Nanobody variants against a bacterial DNA-deoxyinosine glycosylase

The nanobody covers a patch near the C-terminus of its target, a bacterial DNA-deoxyinosine glycosylase (possibly one domain of it). The patch comprises a helix with mixed charged and hydrophobic side chains, a neighbouring strand, and the loop that follows the helix.

Target sequence: MSRTGPCRGRRSTGSGSPRKDRPGHAAGKSEGFPWVATADAQVLVLGSMPGQASLVATEYYAHPRNVFWEIMGALFGVGREIDYVERLRRLSEAGIALWDVAHRCHRPGSLDAAIDRTSVEPNDFAALFRAAPQLHTVCFNGGTARDLYRRLVLPTDPAEGRVLAYHLLPSTSPAHAALDFSTKLIRWRVVQAALEGAPGDP

Starting nanobody (VHH, 117 residues): QLQLVESGGGLVQAGGSLRLSCTASGSFLFMGWFRQGPGKEREFVASIGWRGRFTYYVDSVKGRFTISRDNAKNTLYLQMNSLKSEDTAVYYCAAVTTWDLEVLVHWGKGTRVTVSS

Here is the predicted structure of the unmutated complex.
Amino acid sequence: MSRTGPCRGRRSTGSGSPRKDRPGHAAGKSEGFPWVATADAQVLVLGSMPGQASLVATEYYAHPRNVFWEIMGALFGVGREIDYVERLRRLSEAGIALWDVAHRCHRPGSLDAAIDRTSVEPNDFAALFRAAPQLHTVCFNGGTARDLYRRLVLPTDPAEGRVLAYHLLPSTSPAHAALDFSTKLIRWRVVQAALEGAPGDP
Amino acid sequence: QLQLVESGGGLVQAGGSLRLSCTASGSFLFMGWFRQGPGKEREFVASIGWRGRFTYYVDSVKGRFTISRDNAKNTLYLQMNSLKSEDTAVYYCAAVTTWDLEVLVHWGKGTRVTVSS
Repeated sequence: MSRTGPCRGRRSTGSGSPRKDRPGHAAGKSEGFPWVATADAQVLVLGSMPGQASLVATEYYAHPRNVFWEIMGALFGVGREIDYVERLRRLSEAGIALWDVAHRCHRPGSLDAAIDRTSVEPNDFAALFRAAPQLHTVCFNGGTARDLYRRLVLPTDPAEGRVLAYHLLPSTSPAHAALDFSTKLIRWRVVQAALEGAPGDP
Repeated sequence: QLQLVESGGGLVQAGGSLRLSCTASGSFLFMGWFRQGPGKEREFVASIGWRGRFTYYVDSVKGRFTISRDNAKNTLYLQMNSLKSEDTAVYYCAAVTTWDLEVLVHWGKGTRVTVSS
């Protein structure tokens, strides 16, 4: 699995003369990660944009209080006790792809609420769907991912007429406090179920 | 609305068997069994996909419990063998559906299983 270099959200940084360091108006756009998928991927788990801890660590869902890896541990035996690269390998073997909607965006904080939604440059989903022709289901990790995908990606017909199933799952972010872990886990089991093929298929 | 009707609970001696069933009145993404023992949190027991090809079990019941489904009757079963006192709990059927893309969980009322020594 390849990883790109860090993509960070940052506050406005000034720039002045060569002898001082002043933040500029280009508080930079944060840049997300490349997808993690094999050609045989069946289910895409899709976030909005990596959080600040993830950007710093260059790892999906790195914040210690993000429950994504606890959920993957419960569903697939792929939890935090396993080295990160091996976690990705095992998820890919199970048929799971990971990505986020945003390729770049302006986000002055680390929360989804801080995303400047007008600044979002989406990832190239047409390329993903061509690379993984078996993908049939997209599971959104949180409502921000669903909203961004619906607005920025769906109108472009990235799957070129392929009929996909979509599921909105409760966010794994520690900021999503409305549901406890056991309730989130029950809903996230849809990812396991989807590996049997799209709902309603014979 | 989706309705879940559970049956099959009761009192059983350790080492014995029970078969739970849960009939659903509508469409769902998958169904599963959960349980809540005295003074404990509700825990996952087993689930089965909508085609029945994949089943999942909590480690404490593997080899002893079998989940299955009858699609013609829209009914979920849990065959519980080699029962232990630790299996004493209220067993809940859960069905997972989608409404406006949102994944929702529906619960049955539960059926009590008591395992005596």

Numbering is sequential along each chain, with no antibody scheme, and every mutation is in the binder. All structures and outcomes here are computed, and none is measured. Each step is compared with the baseline, the best design up to that point.

1. L101Q/V103W is predicted to weaken affinity for the target. In the starting binder, Leu101 rests against target Tyr166, Val103 lies along target His167, Leu168 and Leu169, and both make backbone hydrogen bonds with Leu168. The variant cannot be placed reliably. A polar glutamine or a bulky indole may disturb this strand pairing, but their effects cannot be separated. The start remains the baseline.

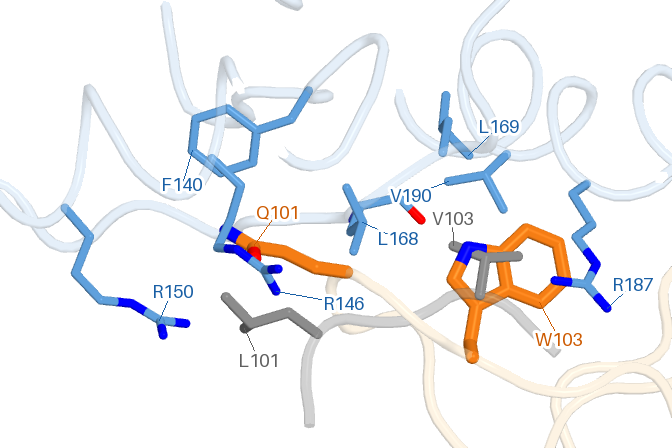
L101Q/V103W overlaid on the earlier pose, with old side chains in gray, new ones in orange, and target residues including Leu168, Leu169 and Arg187 in blue. Throughout, dashed lines are the polar contacts of just the one model drawn; only those that persist from model to model count as bonds in the text.

2. Introducing R51N/V105W into the binder lowers its predicted affinity. Binder Arg51 lies against target Glu196, and binder Val105 against target Arg187. With no dependable pose for the variant, we can only infer that losing a positive charge beside the glutamate, or crowding the helix with tryptophan, is costly. Neither mutation is kept.

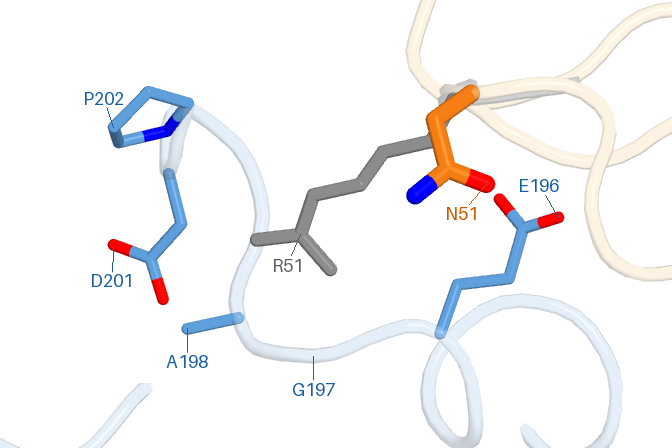
R51N overlaid on the earlier pose, near target Glu196, Gly197 and Ala198.

3. As a result of F30V/L101G, computed affinity increases. Binder Phe30 only grazes target Ala193, whereas Val30 sits against target Arg189. Gly101 gives up the leucine's contact with target Tyr166, keeps the backbone pairing with Leu168 and adds a backbone hydrogen bond to Asp201. The pose shifts: binder Ser47 now hydrogen-bonds to target Arg189, and binder Phe34 meets target Ser182. Binder Phe44, Trp50 and Tyr56 leave target Arg189, Ala194 and Gln192, respectively. Smaller side chains may let the nanobody settle better, and both mutations enter the baseline.

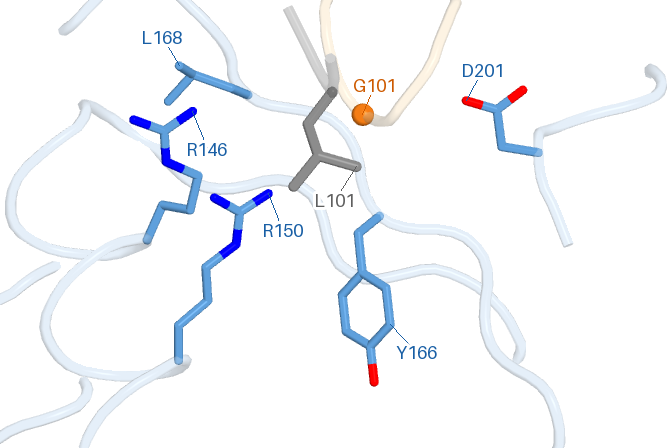
L101G with target Tyr166, Leu168 and Asp201.

4. G101F sharply weakens predicted affinity. Binder Gly101 engages target Leu168 and Asp201 through its backbone, and with phenylalanine there no convincing pose emerges. The shifted arrangement probably lacks room for a ring, or relies on the flexibility of glycine. Gly101 stays.

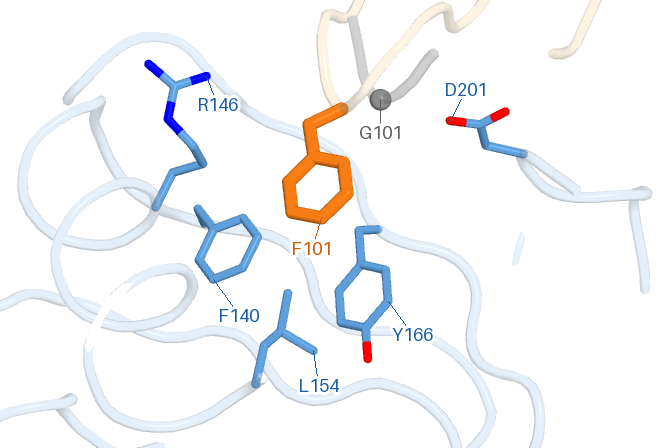
G101F with target Phe140, Arg146 and Tyr166.

5. Introducing V103Y lowers modelled affinity by a large margin. In the baseline, binder Val103 nestles against Arg187 and Val190 of the target helix, while the variant has no trustworthy placement. A compact hydrophobic group suits a spot between a valine and an arginine stalk, and tyrosine is probably too long. Val103 is retained.

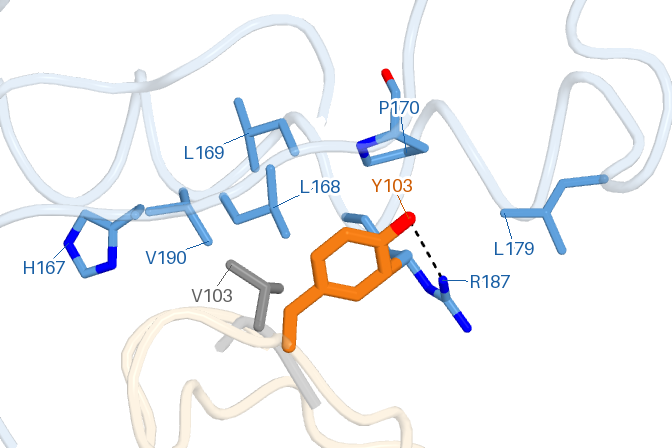
V103Y with target Leu169, Arg187 and Val190.

6. As a result of W99S/G101F, predicted affinity decreases. Binder Trp99 only brushes target Asp201, while Gly101 supplies the backbone bonds already described. Again the pose is uncertain. G101F is harmful alone and could account for the loss, so this is no evidence against serine. The baseline is unchanged.

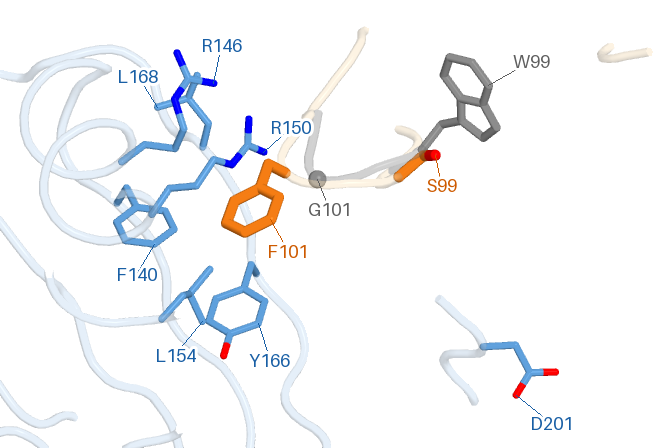
W99S/G101F with target Tyr166, Leu168 and Asp201.

7. W99E improves predicted affinity for the target. Binder Glu99, like the tryptophan it replaces, hardly reaches target Asp201, so the contacts do not explain the gain. A charged group may simply suit a position at the rim better than a large aromatic one. Glu99 joins the baseline.

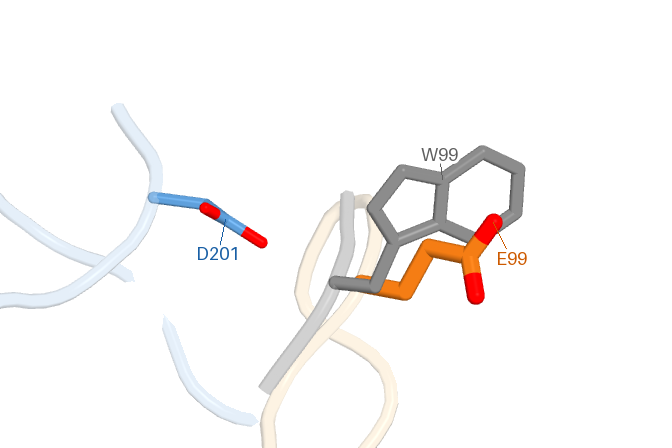
W99E beside target Asp201.

8. Introducing L29W/V96A greatly lowers computed affinity. Binder Leu29 and Val96 cover target Val190 and Ile186, respectively, a turn apart on the helix. The variant finds no reliable pose. Tryptophan may overfill one hydrophobic contact while alanine leaves the other short, though either could dominate. Both mutations are dropped.

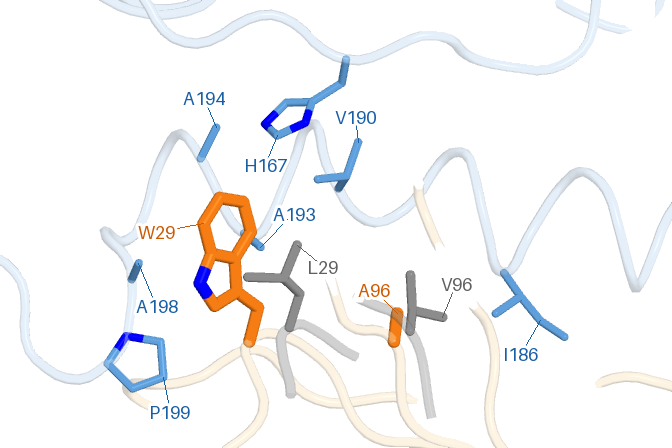
L29W/V96A with target Ile186, Val190 and Ala193.

9. With L29W/G101H, modelled affinity decreases. Where binder Leu29 touches target Val190, Trp29 also reaches His167, Ala193, Ala198 and Pro199. Binder His101 keeps the pairing with target Leu168, and both leans on Tyr166 and hydrogen-bonds to its backbone. Binder Glu102 gains contact with target Leu168, and binder Val103 gains backbone bonds to Leu168 and Arg187. However, the backbone bonds from binder positions 100 and 101 to target Asp201 disappear, as does the salt bridge from binder Glu102 to target Arg146. These polar losses may outweigh the broader packing, and the baseline stands.

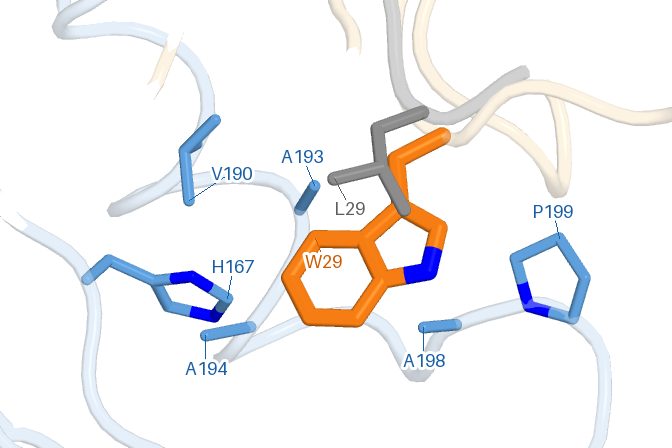
L29W with target His167, Val190, Ala193 and Pro199.

10. G49T/T98H is predicted to improve affinity. Binder Gly49 scarcely meets target Glu196, but Thr49 hydrogen-bonds to it and fits against Gln192 and Ala193. Binder His98 keeps the threonine's contact with target His167, adding hydrogen bonds to that residue and to the Tyr166 backbone. Binder Trp50 trades its backbone bond to target Glu196 and its contacts with Ala198 and Pro199 for side-chain bonds to Glu196 and the Ala193 backbone. Either mutation could drive the gain by placing a polar group near a partner, and both are carried forward.

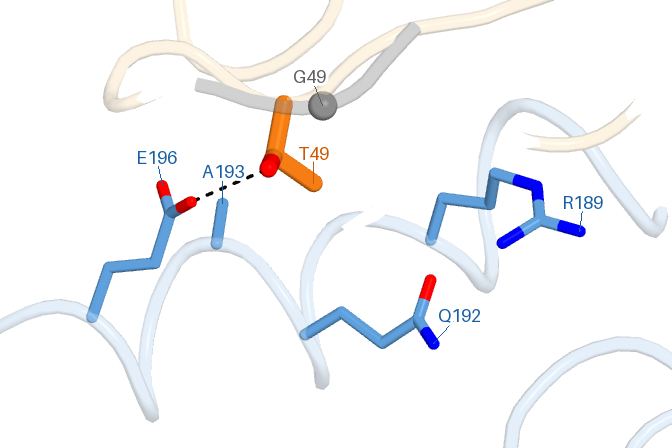
G49T with target Gln192, Ala193 and Glu196.

11. Introducing F28Y raises the binder's predicted affinity. Neither ring makes a persistent contact with the target, although binder Trp50 recovers its backbone hydrogen bond to target Glu196. The benefit is presumably indirect, since nothing at position 28 accounts for it. Tyr28 becomes part of the baseline.

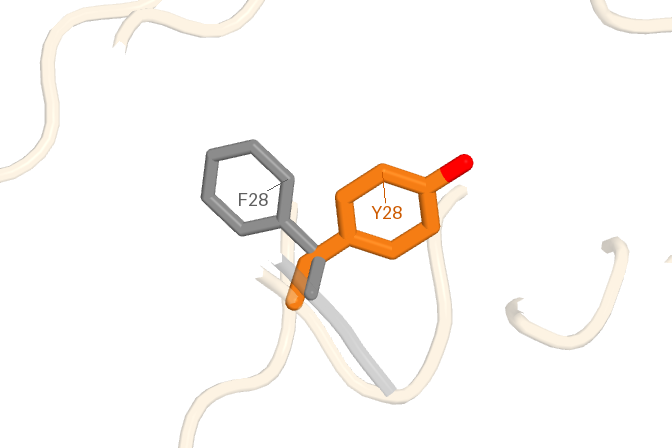
F28Y, with no target residue near enough to be drawn.

12. As a result of T49H/Y56E, computed affinity falls steeply. Binder Thr49 sits against target Gln192 and Ala193 while bonding to Glu196, and binder Tyr56 lies against target Ala74 and Arg189. The variant's placement is unresolved. Histidine may crowd the helix, and glutamate may be a poor substitute for aromatic packing despite the nearby arginine. Neither is adopted.

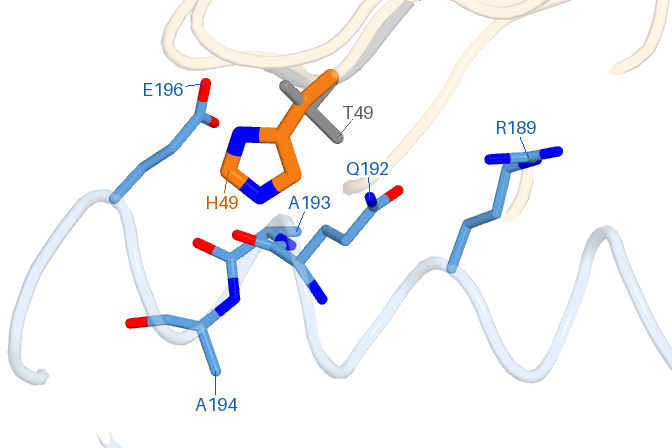
T49H overlaid on the earlier pose, near target Gln192, Ala193 and Glu196.

13. T49M/F54M severely weakens predicted affinity. Binder Phe54 covers target Gln192, Leu195 and Glu196, next to the Thr49 site, and the variant yields no credible pose. Methionine lacks both the hydroxyl of threonine and the flat, rigid face of phenylalanine, so either replacement could loosen the fit at the end of the helix. Thr49 and Phe54 remain.

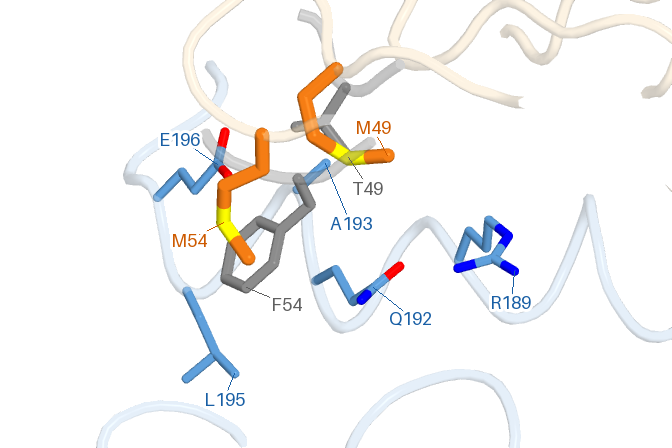
T49M/F54M with target Gln192, Leu195 and Glu196.

14. Introducing T55I/H98S raises modelled affinity. Binder position 55 has no lasting target contact with either side chain. Binder Ser98 loses the histidine's bond to the target Tyr166 backbone but still touches and hydrogen-bonds to His167. Elsewhere, binder Leu29 reaches target Ala193, binder Gly101 regains its backbone pairing with target Leu168, which the preceding baseline lacks, and binder Tyr56 leaves target Ala74. Serine may let the loop approach the strand more closely, though Ile55 could contribute indirectly. Both enter the baseline.

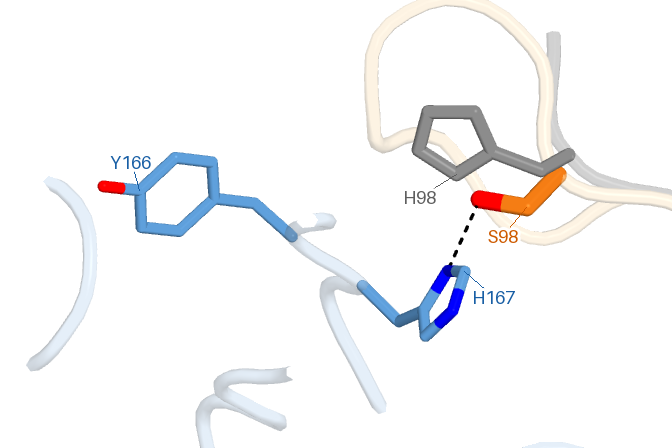
H98S with target Tyr166 and His167.

15. As a result of T49G/R51S, predicted affinity decreases. Binder Gly49 loses the threonine's fit against target Gln192 and Ala193 and its hydrogen bond to Glu196. Binder Ser51 preserves the arginine's contacts with Glu196 and even adds a side-chain bond, but binder Gly52 and Arg53 lose their backbone bonds to it. The new bond apparently cannot make up for the thinner network, and the variant is set aside.

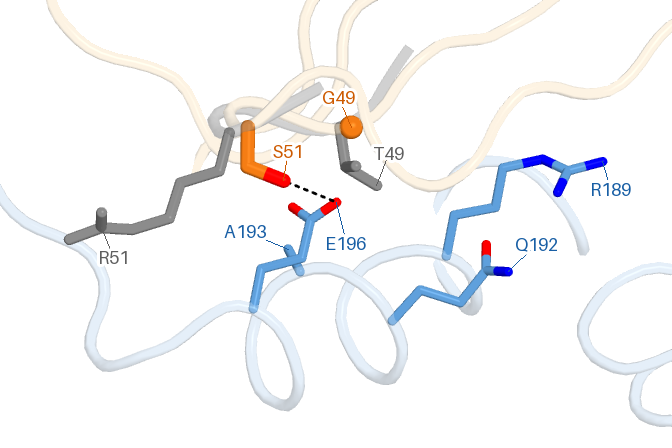
T49G/R51S with target Gln192, Ala193 and Glu196.

The best design overall is the baseline from step 14. It differs from the start by F28Y/F30V/G49T/T55I/T98S/W99E/L101G, ranks far above it in predicted affinity, and has a confidently modelled interface.

Final sequence: QLQLVESGGGLVQAGGSLRLSCTASGSYLVMGWFRQGPGKEREFVASITWRGRFIYYVDSVKGRFTISRDNAKNTLYLQMNSLKSEDTAVYYCAAVTSEDGEVLVHWGKGTRVTVSS

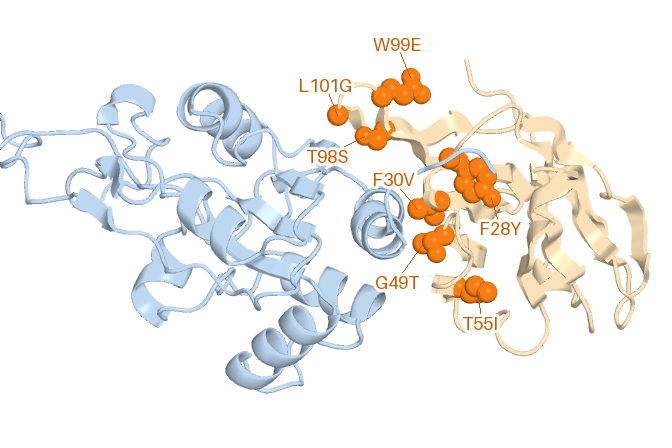
The whole final complex, with the target in pale blue, the binder in pale orange, and side chains that differ from the start as orange spheres.

The predictions favor a binder that surrounds target Glu196 with hydrogen bonds, from the backbone of binder residues 50 to 53 and the side chains of Thr49 and Trp50. Position 49 does best with a small, hydroxyl-bearing residue, although it is only ever changed alongside another. Along the target helix, the favored binder side chains are aliphatic and modest in size: Leu29 on Val190, Val30 on Arg189, Val96 on Ile186, and Val103 and Val105 on Arg187. Binder Phe34, Phe54 and Tyr56 add aromatic packing, and Ser47 bonds to target Arg189.

Near the target strand, the predictions favor a small polar binder residue at 98 facing His167, glycine at 101 pairing with Leu168, and Glu102 bridging to target Arg146. Binder Glu99 and Tyr28 each help without a clear contact to explain why. The main things to avoid are aromatic bulk at binder positions 101 and 103 and, less certainly, tryptophan at 29 or 105, along with any extra packing that costs existing hydrogen bonds or the salt bridge.